The target is a bacterial DUF1570 domain-containing protein.

Target sequence: MFVGLSTDEPDACEGWAKSNETQFAVICYSDEKDLHSFTRSISKSFFSFDNPEKSSALVSSRVDSIAERVISILDMYPPNLRFYIYLYPTRKEYEKAFMGIGALNIFEKVPLSLYLHKNKAIYVSLENITANIFAHEVAHAVINSYFPIPPPAAMQEILAQYVDKHLWDK

Starting minibinder sequence: FIFILRHGNNRYRLILRFEKNPDGTQTVYIYVEPLDDDADDDEAEEFVEEIVEIVKSNGEFDDVEVEIEQ

In silico complex, binder last:
Amino acid sequence: MFVGLSTDEPDACEGWAKSNETQFAVICYSDEKDLHSFTRSISKSFFSFDNPEKSSALVSSRVDSIAERVISILDMYPPNLRFYIYLYPTRKEYEKAFMGIGALNIFEKVPLSLYLHKNKAIYVSLENITANIFAHEVAHAVINSYFPIPPPAAMQEILAQYVDKHLWDK
Amino acid sequence: FIFILRHGNNRYRLILRFEKNPDGTQTVYIYVEPLDDDADDDEAEEFVEEIVEIVKSNGEFDDVEVEIEQ
Repeated sequence: MFVGLSTDEPDACEGWAKSNETQFAVICYSDEKDLHSFTRSISKSFFSFDNPEKSSALVSSRVDSIAERVISILDMYPPNLRFYIYLYPTRKEYEKAFMGIGALNIFEKVPLSLYLHKNKAIYVSLENITANIFAHEVAHAVINSYFPIPPPAAMQEILAQYVDKHLWDK
Repeated sequence: FIFILRHGNNRYRLILRFEKNPDGTQTVYIYVEPLDDDADDDEAEEFVEEIVEIVKSNGEFDDVEVEIEQ
């Protein structure tokens, strides 16, 4: 009898108090207020329904909808698109995490948000995030998952900026 | 590299090629081809203008060469 339990992939939400799994992502966070804040920041409308139990379902819908929109704009359909989303409540905590990654010598300054393909993770500062900034990073996730050898960073930025500008278009 | 981008109800093939010139300047070549039969010329030109604006706003290139196949 064979049991298919041989995956060795670490849970990248280790050290986080909570997680929320969507079709395309796993959201790692510390407090339900952080999830609620993220949900509001990536929503098209400024809707304030303060039921915490609904934030989990709503954020999953919002994240997956944005990911599907990005996939559609880029006409890229990566078969195994999955990424983590790390929610940092403050810019200071986000910057501390960014410094811990050890990529400062490649980035001349700390960006507003970051997708790092090595970790398949989007690093979010809740004080800075918007739907457009989030979609910009999702574009990097899609591009890096779609191409076996990803395009140069400058080409990725052109595409990600296009996605940002057209996120809510029809 | 060859990309496909959706703009409105149409899809466009976008080919980007970066070249570093002997004098150290950098040129980007942008080739755009509408992929849908019902795309009109004005929409295609609008798409190209947006791509050019994005490329120029990044400030990495000294020259931008554009070709639209319609």

All structures and binding outcomes here are computed predictions, not measurements.

## Candidate 1: E60→K

The first replacement reverses the charge of binder loop residue E60, which only grazes the target's A154. When E60→K is introduced into the parent, the best design so far, predicted binding is essentially unchanged. Lysine makes the same marginal contact, so charge here probably matters little. The starting design remains the parent.

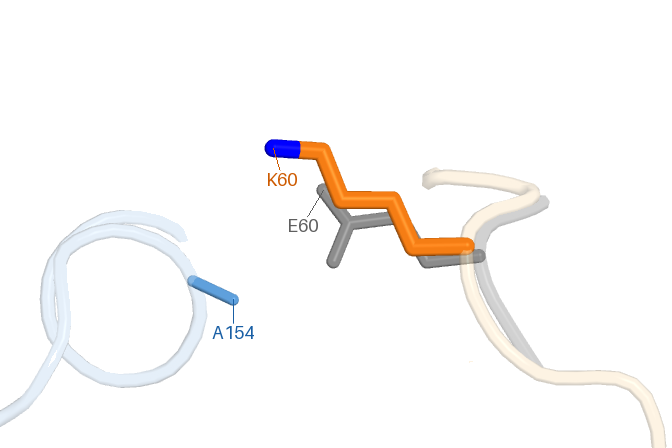
E60→K beside target A154, with the old side chain gray, the new one orange and the target blue. Only one of the repeated predictions is pictured each time, with dashes for its possible hydrogen bonds; a bond that most other predictions lack is treated as absent in the text.

## Candidate 2: L5→F/E50→T

In the binder's first strand, L5 rests against target L74, L159 and Y162, while E50 in its helix hydrogen-bonds to target H166. This variant is predicted to bind far less tightly than the parent and is dropped.

F5 meets the same residues as leucine did, and T50 lies against target Y162 and H166 without the hydrogen bond. Binder H7 gains a hydrogen bond to Y162, and binder R6 stops packing against target I73. The larger ring may crowd the strand, but the two replacements cannot be judged separately.

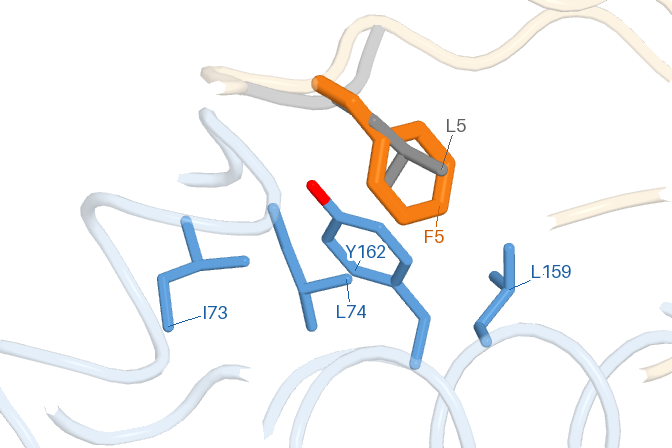
L5→F among target I73, L74, L159 and Y162.

## Candidate 3: F3→Y

Binder F3, also in the first strand, sits among target F147, P151, M155 and L159. For the F3→Y variant, the modelled interface binds much worse, so phenylalanine stays.

Tyrosine keeps those neighbors, but binder F1 loses target P150 and P151, and binder H7 trades packing for a hydrogen bond at target Y162. A hydroxyl is probably costly to bury in such nonpolar surroundings.

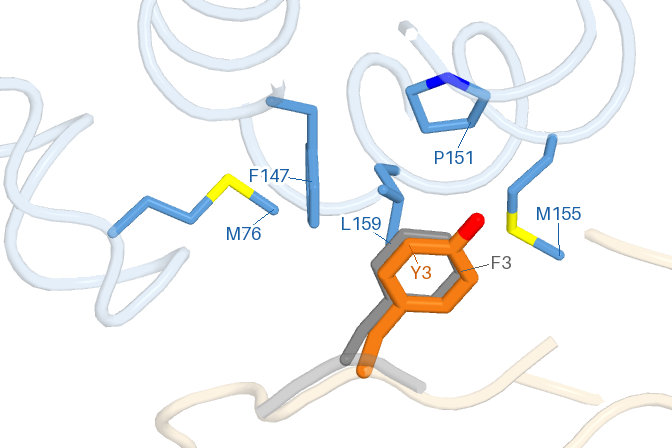
F3→Y with target M76, F147, P151, M155 and L159.

## Candidate 4: I2→F

The binder's I2, in the same strand, only brushes target F147. Here I2→F keeps predicted binding steady and is not retained. The ring hardly reaches F147 either, which suggests that this position offers little extra packing. Elsewhere, target K165 loses contact with binder I54 and forms a salt bridge with binder E50.

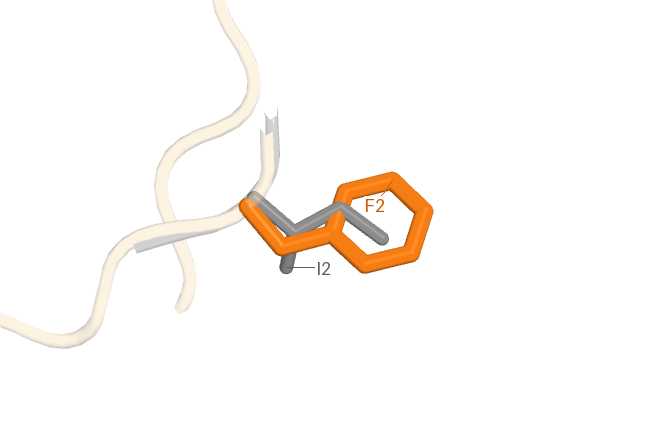
I2→F, with no target residue near enough to draw.

## Candidate 5: R6→S/L16→I

Binder R6 lies against target I73 and hydrogen-bonds to the backbone of target S72, while its own backbone bonds to target I73 and Y162. L16, in the binder's second strand, touches target M155. When R6→S/L16→I is introduced, predicted binding is weakened, and the parent stands.

Serine keeps the bonds made by its backbone but loses the S72 bond and the I73 packing. I16 touches target M155 and I158. Losing arginine's reach is a plausible cause, although the branched isoleucine may contribute.

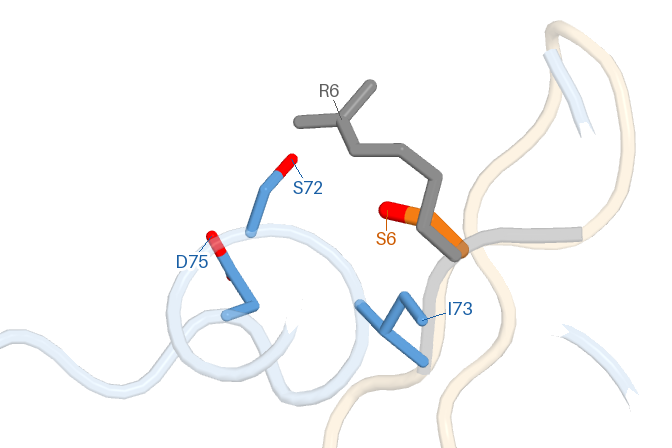
R6→S beside target S72, I73 and D75.

## Candidate 6: H7→F/E50→R

H7, in the binder's first strand, leans on target Y162, and binder E50 both touches and hydrogen-bonds to target H166. The complex with this variant is predicted to be tighter, and the candidate becomes the parent.

F7 contacts both Y162 and H166, while R50 stays against H166 without the hydrogen bond. A nonpolar ring may suit these two target rings better than histidine does, but neither replacement is tested alone.

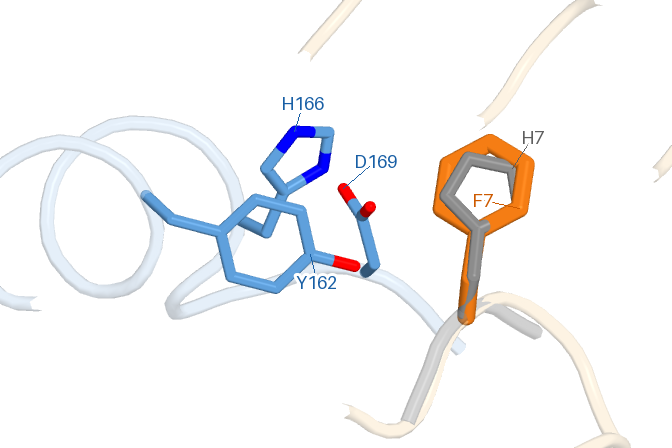
H7→F near target Y162, H166 and D169.

## Candidate 7: F3→H

Histidine replaces binder F3, the ring surrounded by target F147, P151, M155 and L159. For this variant, computed binding is far worse, and F3 is kept.

The model finds no reliable arrangement of the complex, so new contacts cannot be described. Taken with the tyrosine result, this suggests that the site tolerates polar atoms poorly, even in an aromatic ring.

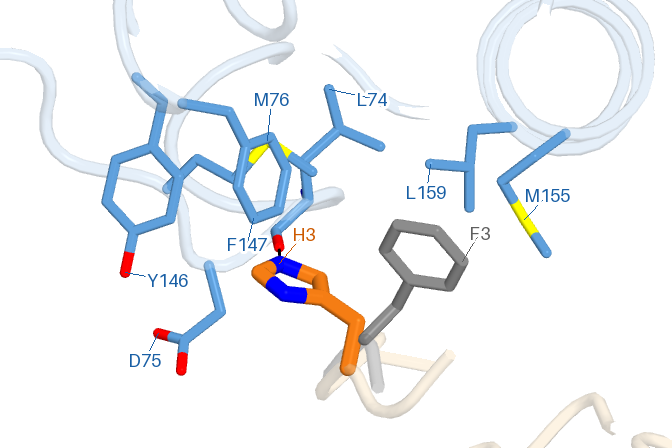
F3→H with nearby target residues, including F147, M155 and L159.

## Candidate 8: F1→V/F18→Y

Binder F1 covers target P150, P151, P152 and M155, and F18, in the binder's second strand, meets target A154 and M155. Here F1→V/F18→Y lowers predicted binding, and the pair is discarded.

Each new side chain holds only M155. Aromatic rings stack well on prolines, so uncovering the target's proline stretch probably hurts, though a cost from the tyrosine cannot be excluded.

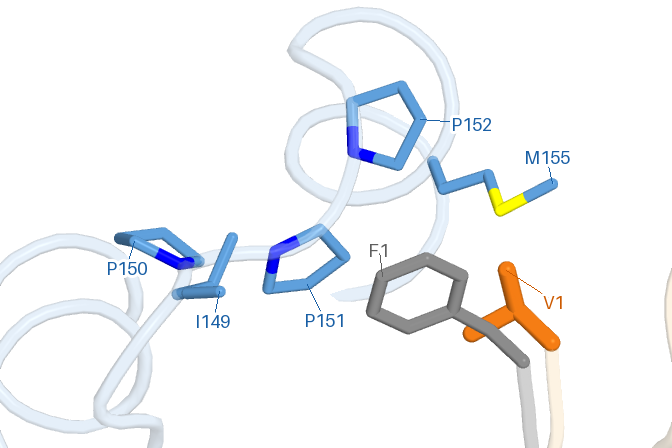
F1→V beside target I149, P150, P151, P152 and M155.

## Candidate 9: N58→L

N58, in the binder's helix, hydrogen-bonds to target Q161. When N58→L is introduced into the parent, predicted binding improves, and the replacement is carried forward.

Leucine settles against target E157 and I158, while binder S57 takes over the bond to Q161. The likely benefit is added nonpolar contact without leaving the glutamine unpaired.

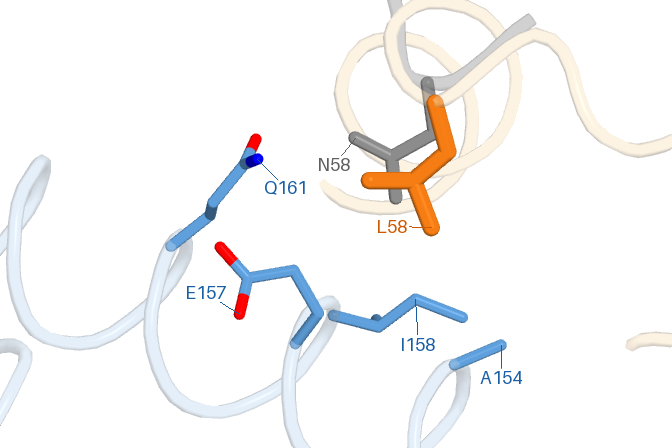
N58→L with target A154, E157, I158 and Q161.

## Candidate 10: D63→E

D63, in the binder's fourth strand, makes no lasting contact with the target. The D63→E variant is expected to bind about as tightly as the parent, which is retained. Glutamate also finds no partner, so the extra length presumably goes unused.

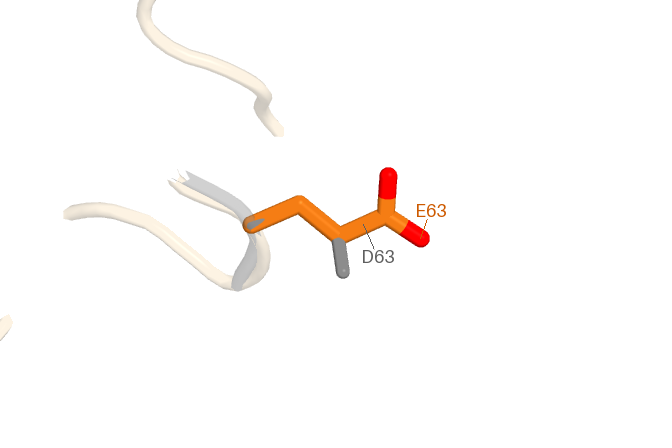
D63→E, with no target residue within drawing distance.

## Candidate 11: F18→I

Binder F18, which touches target A154 and M155, is now replaced alone. For the F18→I variant, the modelled interface binds much the same, and F18 stays. Isoleucine gives up A154 but holds M155, suggesting that a nonpolar side chain can serve here without being aromatic.

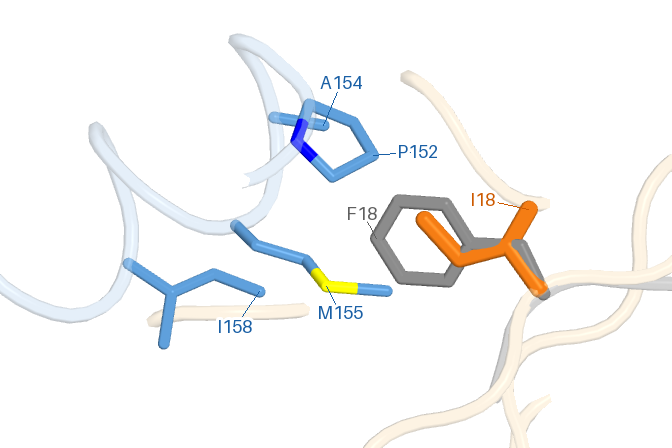
F18→I near target P152, A154, M155 and I158.

## Candidate 12: I51→V

In the binder's helix, I51 contacts target Y162. Here I51→V leaves computed binding about level, and the parent is unchanged. The shorter valine has no steady hold on the target, so this contact appears dispensable, perhaps because other binder residues also surround Y162.

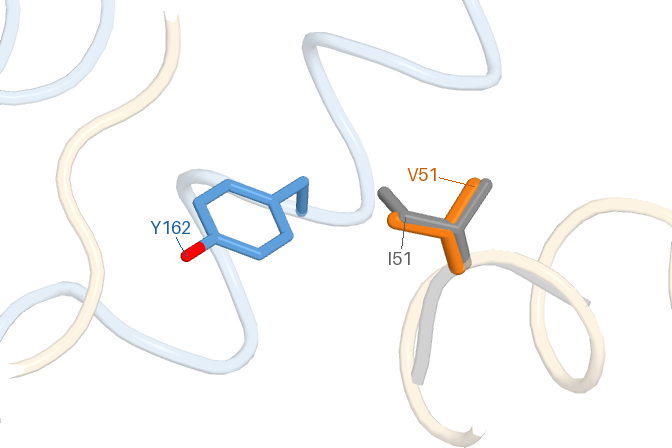
I51→V beside target Y162.

## Candidate 13: V55→A

One helical turn further along, binder V55 rests on target I158. When V55→A is introduced, predicted binding hardly changes, and valine is kept. Alanine only skims I158, and binder R6 loses its packing against target I73. Neither contact seems decisive in this parent.

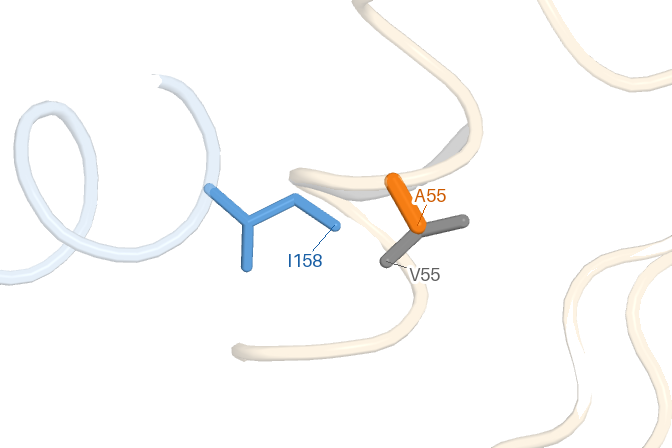
V55→A beside target I158.

## Candidate 14: F47→K

F47, in the binder's helix, sets its ring against target Y162. The F47→K variant is predicted to bind far less tightly than the parent and is set aside.

Lysine leaves Y162 and only grazes target D169. Binder L5 also loses target L159, binder F7 loses target H166, and binder S57 loses its bond to target Q161. These scattered losses suggest that F47 helps seat both strand and helix.

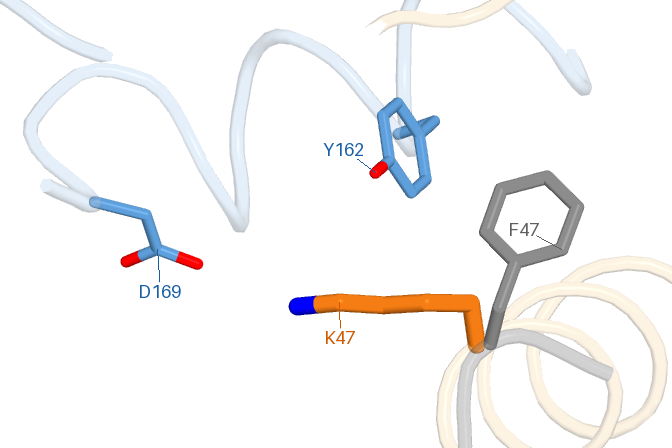
F47→K with target Y162 and D169.

## Candidate 15: E60→L

Binder E60, at the fringe of target A154, now becomes nonpolar. For the E60→L variant, the interface is predicted to bind about the same, so the parent stands. Like glutamate and lysine, leucine scarcely reaches A154, and this loop position is probably too peripheral to matter.

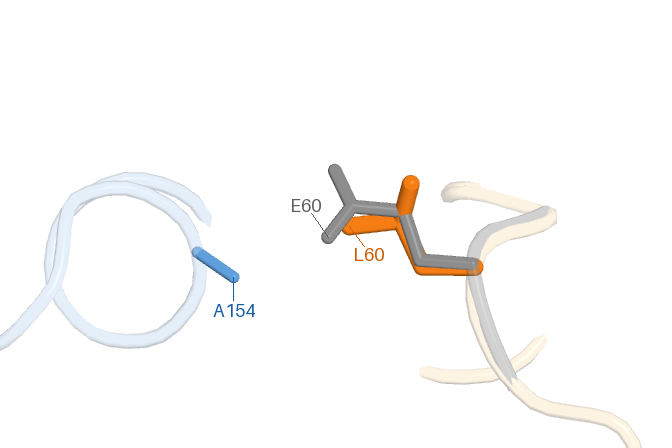
E60→L beside target A154.

## Candidate 16: L16→Y

In the current parent, binder L16 contacts target M155 and I158. Here L16→Y sharply lowers predicted binding and is rejected.

Tyrosine touches the same pair, while binder F18 loses target A154. That loss is tolerated in F18→I, so the contacts alone do not explain the drop. The ring's bulk or its hydroxyl may fit poorly.

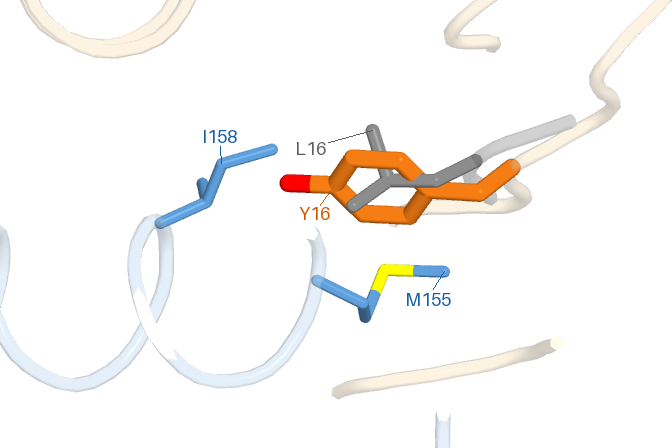
L16→Y against target M155 and I158.

## Candidate 17: A39→I/R50→D

Binder loop residue A39 has no stable target contact, and binder R50 lies against target H166. When A39→I/R50→D is introduced, predicted binding is essentially unchanged, and neither replacement is adopted.

I39 likewise finds no partner. D50 forms a salt bridge with target K165 and a hydrogen bond to H166, while binder I54 loses K165. The new polar bonds may only repay that loss and the cost of shedding water.

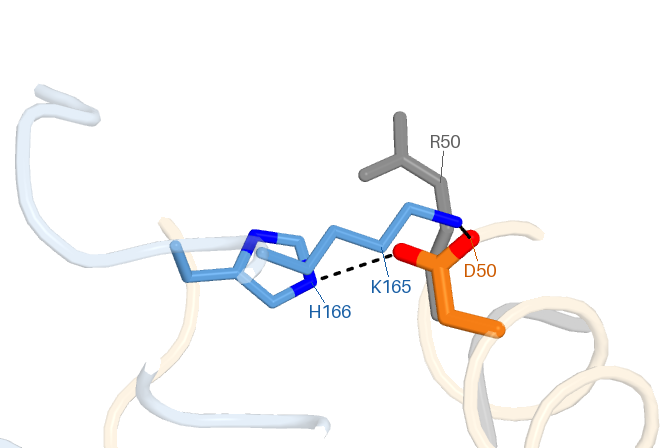
R50→D with target K165 and H166.

## What the target favors

The best design is candidate 9, carrying H7→F/E50→R/N58→L. It is predicted to bind better than the start, and its interface is modelled with confidence.

Final sequence: FIFILRFGNNRYRLILRFEKNPDGTQTVYIYVEPLDDDADDDEAEEFVERIVEIVKSLGEFDDVEVEIEQ

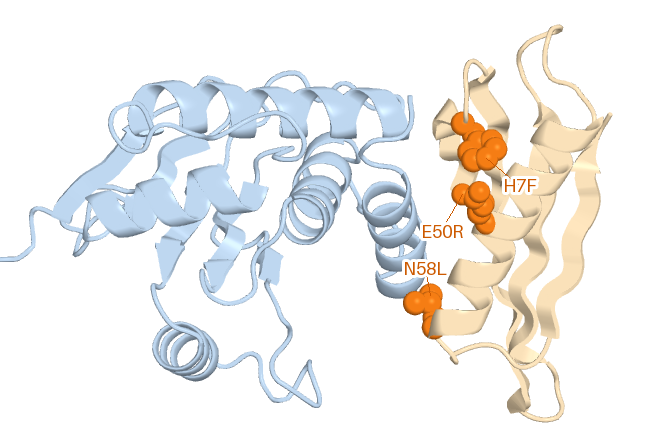
The whole final complex, with the target pale blue, the binder pale orange and the side chains of H7→F/E50→R/N58→L as orange spheres.

The predictions favor a largely nonpolar binder face, edged by backbone hydrogen bonds from binder position 6 to target I73 and Y162. The clearest preferences in the binder are phenylalanine at 3 among target F147, P151, M155 and L159, leucine at 16 against target M155 and I158, and phenylalanine at 47 against target Y162. Leucine at binder position 58 adds useful packing on target E157 and I158. Paired replacements give less certain support to binder F1 over the prolines, L5, a long side chain at 6, and F7 together with R50.

The predictions disfavor polar rings at binder position 3, tyrosine at 16 and lysine at 47. They tolerate smaller nonpolar side chains at 18, 51 and 55, and show no clear gain from the replacements tried at the peripheral positions 2, 39, 60 and 63.